A nanobody against a Bacillota ACT domain-containing protein

The starting design is a nanobody (VHH) of 113 residues, bound in the model to an ACT domain-containing protein from Bacillota.

Target sequence: MVQQLSVFLQNKPGKLAALTRALAEGGIDIRALSIADTTDFGILRLLVSDTAKAKAILDAGNYAAGITGVTVVAVPDVPGGLARVLTLLADGGVDIEYMYSLIGRGEDRAYMVFRVSDEARLLALLEQDGLSTIADAQLGIR

Starting nanobody: QVQLQESGGGLVQAGGSLRLSCAASGNIFSTNAMGWYRQAPGKEREFVAAIDESIATLYADSVKGRFTISRDNAKNTVYLQMNSLKPEDTAVYYCASVRTRYWGQGTQVTVSS

Numbering is sequential along each chain and follows no antibody scheme. The binder's CDR2 lies across the target's strands: A50, D52, A56 and L58 gather around target F8, S54 rests along target G66 to T68, and E53 hydrogen-bonds to target Y98. Target F41, in a loop, is held by the binder's A50, L58, framework F47 and CDR3 V98. Target E97 takes a hydrogen bond from CDR1 T31 and a salt bridge from CDR3 R99.

Every structure and outcome here is a computed view of the interface, and none comes from an experiment. Each mutant is made from, and compared with, the parent, the best design up to that point.

(1) The mutant with I28N, S54Q and R101Q is computed to be unfavorable. In the parent, CDR1 I28 grazes target E97, CDR3 R101 grazes target D37 and T38, and CDR2 S54 lies against target G66, I67 and T68. Glutamine may be too long for that strand-side position, but the mutant cannot be placed reliably and no edit can be singled out.

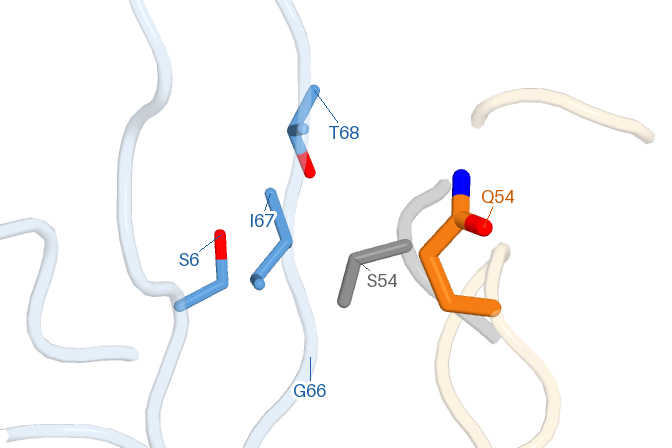
S54Q beside target S6, G66, I67 and T68, with the old side chain gray, the new one orange and the target's residues blue. Here and below, any dashes link polar atoms that lie close in one sampled model; some don't hold up in repeat predictions, and the text doesn't count them.

(2) I28S alone is computed to be favorable. The CDR1 isoleucine only brushes target E97, and the serine brushes both E97 and target S117. A small hydroxyl side chain plausibly suits this polar edge better than a branched hydrocarbon, although such light contacts explain little. This mutant becomes the parent.

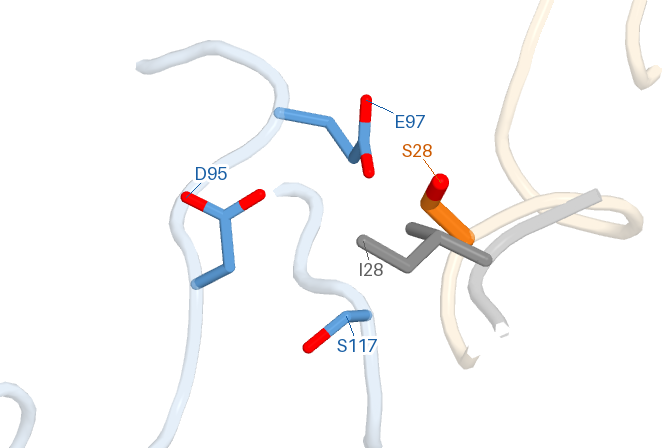
I28S with target D95, E97 and S117.

(3) N32E, also in CDR1, is computed to be unfavorable. The neutral asparagine skims target E97, whereas the glutamate brings a like charge close to it. A salt bridge that the parent makes between binder R99 and target D95 also disappears. In this setting the new acid appears to meet repulsion without compensation.

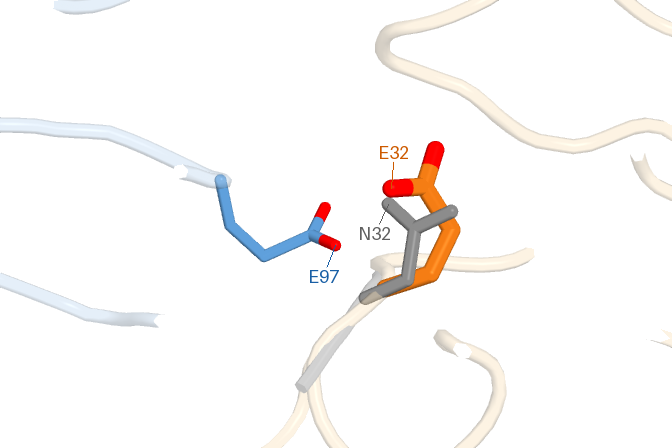
N32E next to target E97.

(4) For A50I, the computed outcome is strongly unfavorable. The CDR2 alanine fits against the rings of target F8 and F41, and with isoleucine the model finds no dependable binding arrangement. Hydrophobic chemistry suits these neighbors, so the likely difficulty is room for anything much larger than a methyl group.

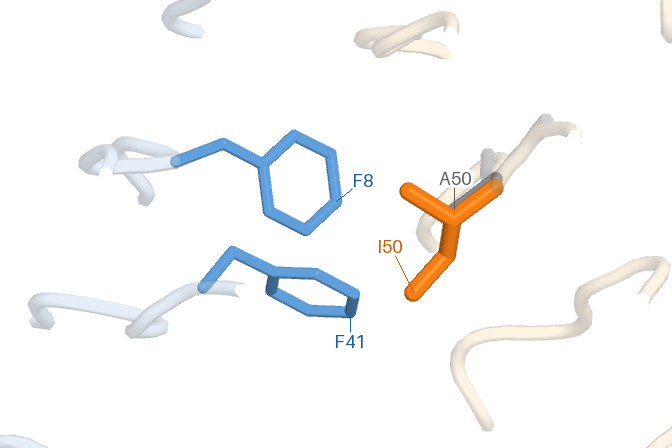
A50I with target F8 and F41.

(5) Together, F29R, N32E and A56I are computed to be unfavorable. In the parent, CDR1 F29 has no consistent partner, N32 lightly meets target E97, and CDR2 A56 sits against target F8 and A65. The mutant's placement is too uncertain to assign new contacts. N32E is already costly alone in this parent, so the other edits cannot be judged.

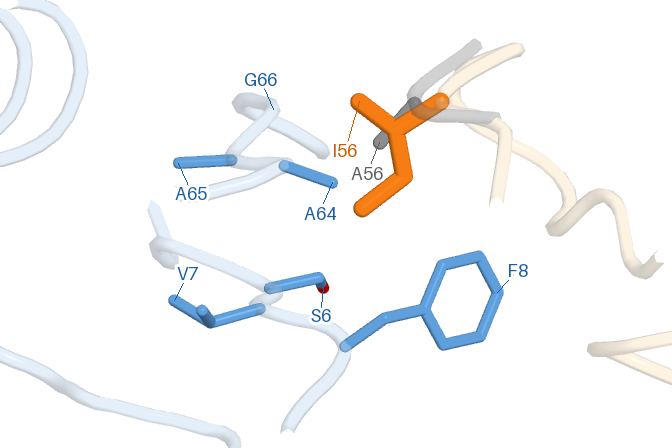
A56I among target S6, F8, A64, A65 and G66.

(6) The CDR3 edit V98W is computed to be unfavorable. The valine leans on target F41, and the tryptophan mutant settles into no trustworthy pose. An indole could in principle stack with a phenyl ring, but it may be too broad for the space beside this target loop.

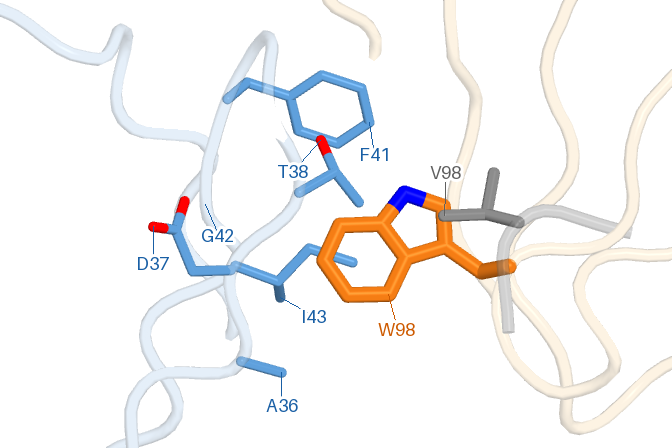
V98W near target A36, T38, F41 and I43.

(7) Combining S30R, N32E and D52I is computed to be favorable. In CDR1, position 30 exchanges a faint contact with target R115 for a hydrogen bond to the backbone of target S117, and E32 now forms a salt bridge with target R45 and lies against target Y98. In CDR2, D52 touches target F8, while I52 spans target S6, F8 and I43, replacing a charge with hydrocarbon on a largely nonpolar patch.

The neighboring binder residues rearrange. E53 leaves target R45 and Y98 for a hydrogen bond to target T68 and a salt bridge with target R115, and I55 takes over from S54 against target G66. Having R45 as a partner may explain why E32 is accepted here and not in mutant 3, though credit belongs to the set. All three edits pass into the new parent.

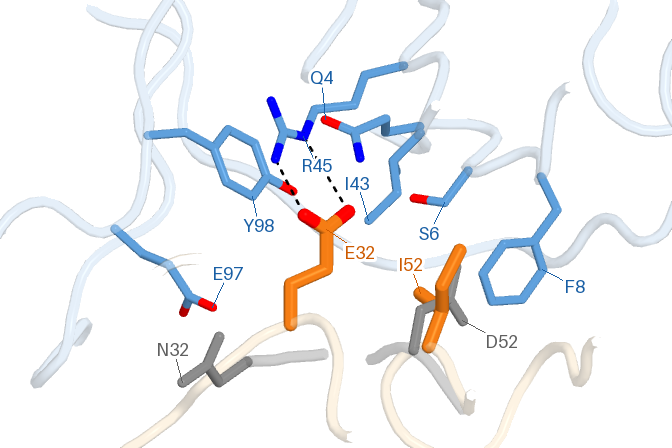
D52I and N32E with target S6, F8, I43, R45, E97 and Y98.

(8) A33Q is computed to be strongly unfavorable. The CDR1 alanine hardly reaches target I43, while the glutamine presses against it. The binder also gains a hydrogen bond from Y37 to target D40 and a salt bridge from R99 to target E97. These gains do not explain the outcome; one possibility is that the amide is poorly accommodated against a nonpolar side chain.

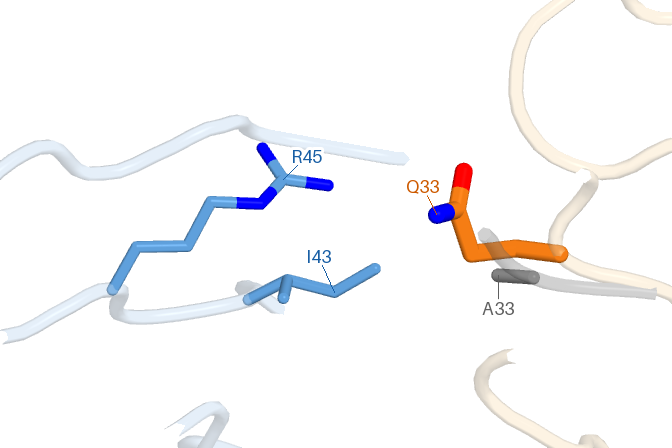
A33Q beside target I43 and R45.

(9) With A50R, the result is computed to be strongly unfavorable. The arginine forms a salt bridge with target D40 in place of the alanine's fit against target F8 and F41, and the whole binder shifts. Binder R30, T31 and I52 find new contacts, but framework F47 leaves target D40 and F41, and I52 leaves target S6. As with isoleucine, excess size is the likely cause.

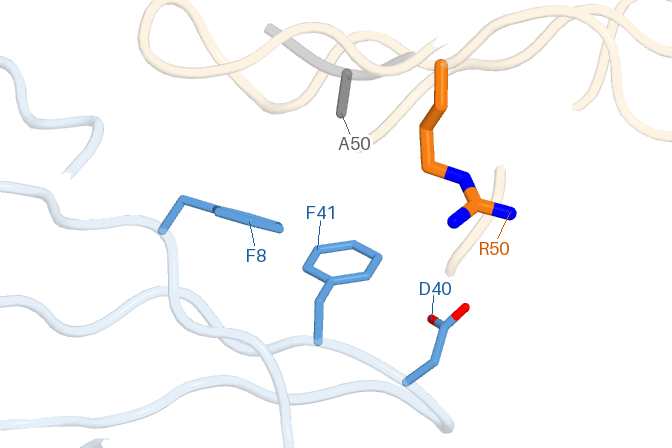
A50R with target F8, D40 and F41.

(10) The mutant carrying T31I, A56I and R99L is computed to be unfavorable. CDR1 position 31 loses its slight contact with target E97, and CDR3 position 99 moves from the fringe of target I96 and E97 onto target A36 and I43. I56 extends the alanine's footprint to target S6, A64 and G66, but binder I52 loses S6 and binder I55 loses G66 and I67. The larger residue at 56 may be displacing its neighbors, although it is not tested alone.

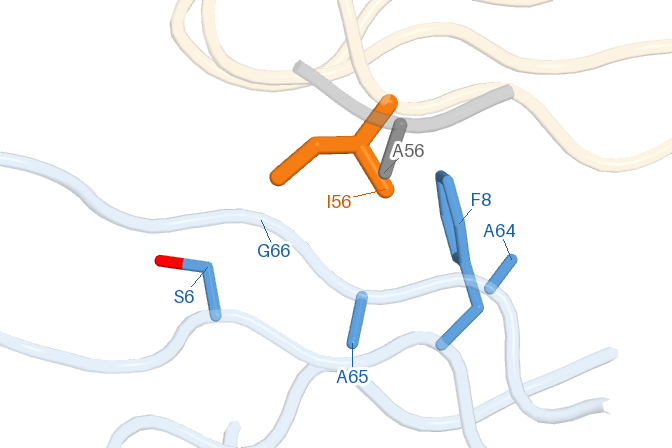
A56I against target S6, F8, A64, A65 and G66.

(11) Three CDR2 edits, I51G, E53K and I55E, are together computed to be strongly unfavorable. G51 loses a marginal contact with target F8. K53 abandons target T68 and R115 to pair with target E97. E55 leaves target G66 and I67 for hydrogen bonds to target S6 and Y98 and a salt bridge with target R45. Binder Y37 gains a hydrogen bond to target D40, while binder F47 and I52 lose packing. The new polar pairs apparently cannot replace the original fit, and glycine may also loosen the loop.

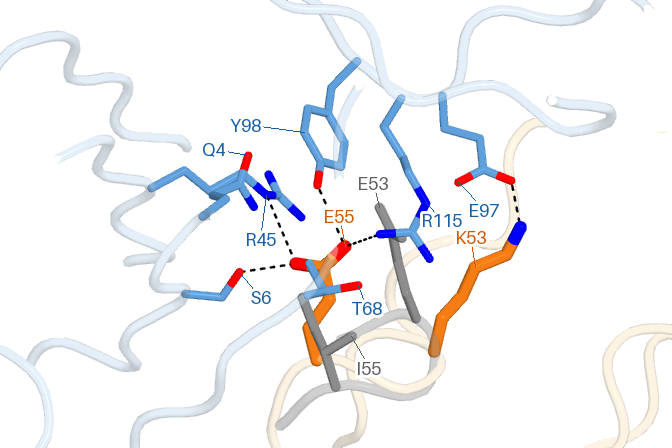
I55E and E53K, with the old binder laid onto the new pose, among target S6, R45, T68, E97, Y98 and R115.

(12) R30S, I52D and R99L in combination are computed to be about neutral, and the parent is retained. The two reversions give up the hydrogen bond to target S117 and position 52's contacts with target S6 and I43. Binder E53 returns to target Y98, and S54 replaces I55 along target G66 and I67. L99 again lies on target A36 and I43. Its packing may offset the losses, or the reverted residues may matter less than their contacts suggest.

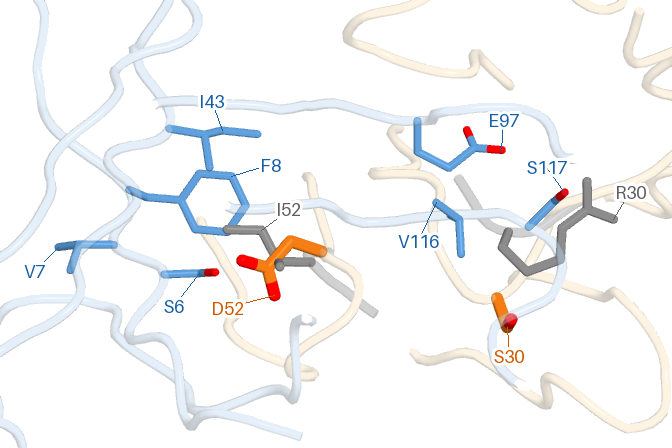
I52D and R30S with target S6, F8, I43, E97 and S117.

(13) A50L is computed to be strongly unfavorable. The alanine's fit against target F8 and F41 gives way to a complex the model cannot define with confidence. Leucine branches farther from the backbone than isoleucine, yet it fares as poorly, which points to volume as the limit at this position.

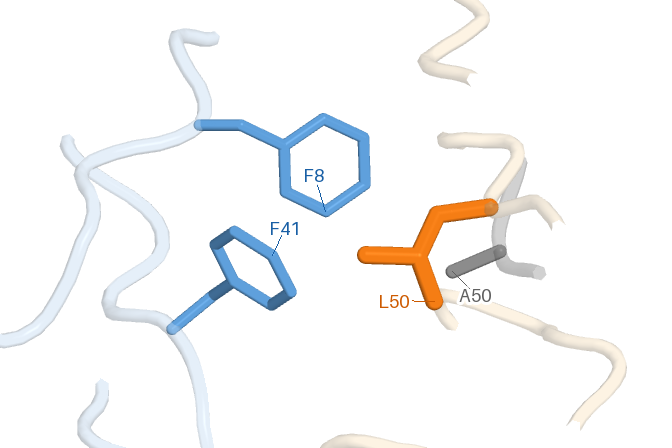
A50L beside target F8 and F41.

(14) The set E32D, I55F and L58P is computed to be strongly unfavorable. The shorter D32 keeps neither the salt bridge with target R45 nor the contact with target Y98. F55 meets target S6 and G66 but leaves I67 and T68, and P58 trades target F41 for A64. The binder shifts, bringing its Y37 against target D40 and pulling I52 from target S6 and A56 from target F8. Lost reach, added bulk and proline's backbone constraint could each contribute.

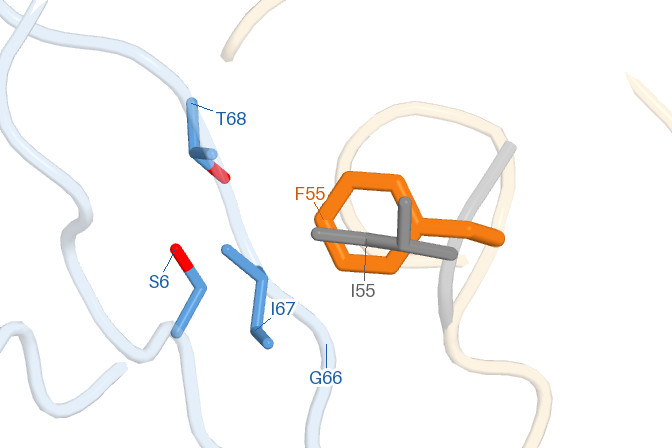
I55F with target S6, G66, I67 and T68.

(15) Pairing E32Y with I55T gives a mutant computed to be strongly unfavorable. Y32 lies against target E97 and Y98, but offers target R45 a neutral hydrogen bond in place of a salt bridge. T55 only skims target A65 to I67, whereas isoleucine rests firmly along G66 to T68. Either the missing charge or the reduced nonpolar surface could account for the decline.

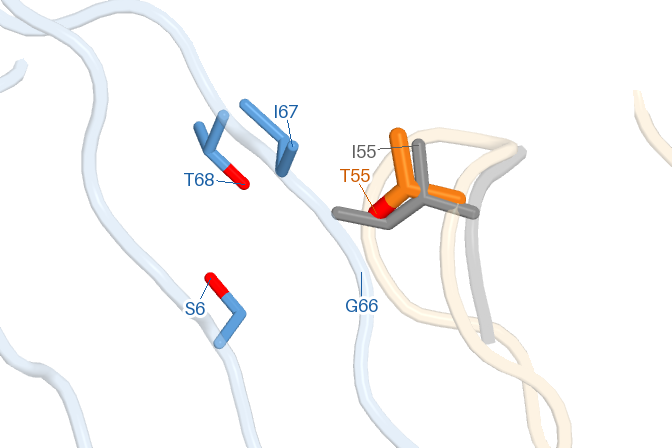
I55T alongside target S6, G66, I67 and T68.

(16) I52S with L58V is computed to be strongly unfavorable. In the parent, these CDR2 residues both contact target F8, with I52 also covering target S6 and I43, and L58 covering target F41. The mutant has no reliable docked structure. Shortening both probably leaves the aromatic patch underfilled, though their separate shares are unknown.

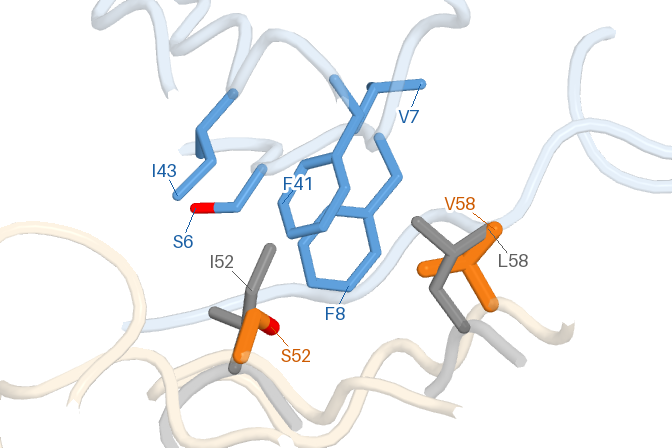
I52S and L58V around target S6, F8, F41 and I43.

(17) For T31R, E53Q and I55W together, the outcome is computed to be strongly unfavorable. R31 remains as marginal to target E97 as the threonine is. Q53 loses the hydrogen bond to target T68 and the salt bridge with target R115, and W55, despite its size, merely grazes target G66 and I67. Binder Y37 gains a hydrogen bond to target D40, but binder R99 approaches the like charge of target R45. The loosened grip of CDR2 is a plausible cause.

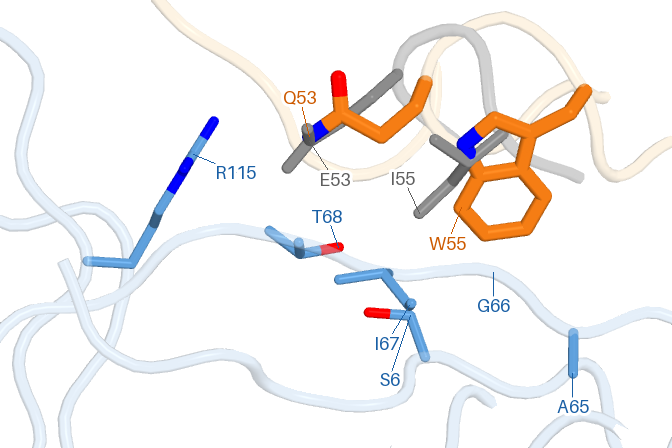
I55W and E53Q with target G66, I67, T68 and R115.

(18) The mutant with L58F and R99L is computed to be favorable. In CDR2, F58 keeps the leucine's contacts with target F8 and F41 and extends to target Q10, adding a ring to an aromatic cluster. In CDR3, L99 replaces an arginine that scarcely engages target I96 and E97 with packing against the nonpolar target A36 and I43. Both changes make chemical sense, but neither is tested alone. Both are kept.

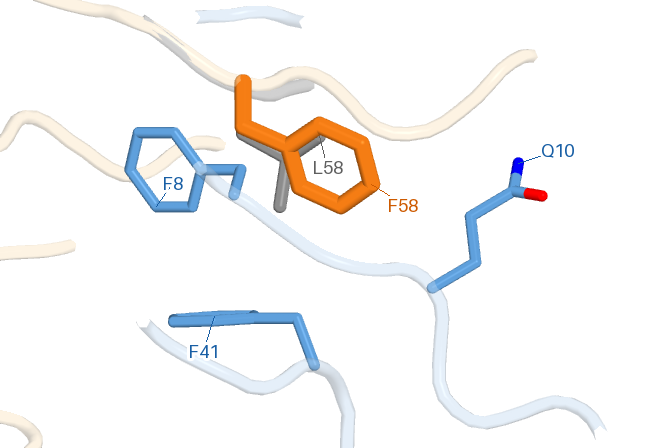
L58F with target F8, Q10 and F41.

Mutant 18 is the best design overall, carrying I28S, S30R, N32E, D52I, L58F and R99L. It is computed to be far more favorable than the start, and its interface is predicted with confidence.

Final nanobody: QVQLQESGGGLVQAGGSLRLSCAASGNSFRTEAMGWYRQAPGKEREFVAAIIESIATFYADSVKGRFTISRDNAKNTVYLQMNSLKPEDTAVYYCASVLTRYWGQGTQVTVSS

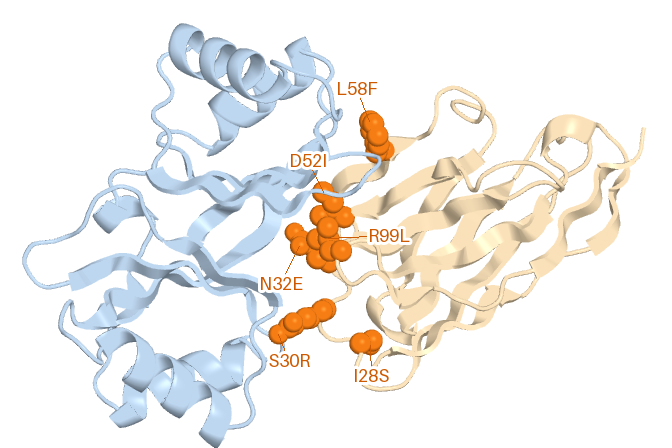
The whole final complex, with the target pale blue, the binder pale orange and the side chains that differ from the start as orange spheres.

The predictions favor a closely fitted nonpolar surface over target F8, F41 and I43. The binder supplies it with F47, a small alanine at 50, isoleucine at 52, phenylalanine at 58, valine at 98 and leucine at 99. Beside this core, binder I55 and A56 follow the target strand from A65 to T68, and binder F29 rests against target D95 to E97.

Around the core, the predictions favor a small polar residue at binder position 28 and glutamates that reach the target's arginines: E32 to R45 and E53 to R115. E32 depends on its context, since it remains close to target E97 and is unfavorable when introduced alone.

The clearest things to avoid are bulk at binder position 50, glutamine at 33 and tryptophan at 98. Combinations that enlarge 56, replace I55 or shorten 52 and 58 together also fare poorly. In these models, a new salt bridge or hydrogen bond does not rescue a design that disturbs the packing across the target's nonpolar face.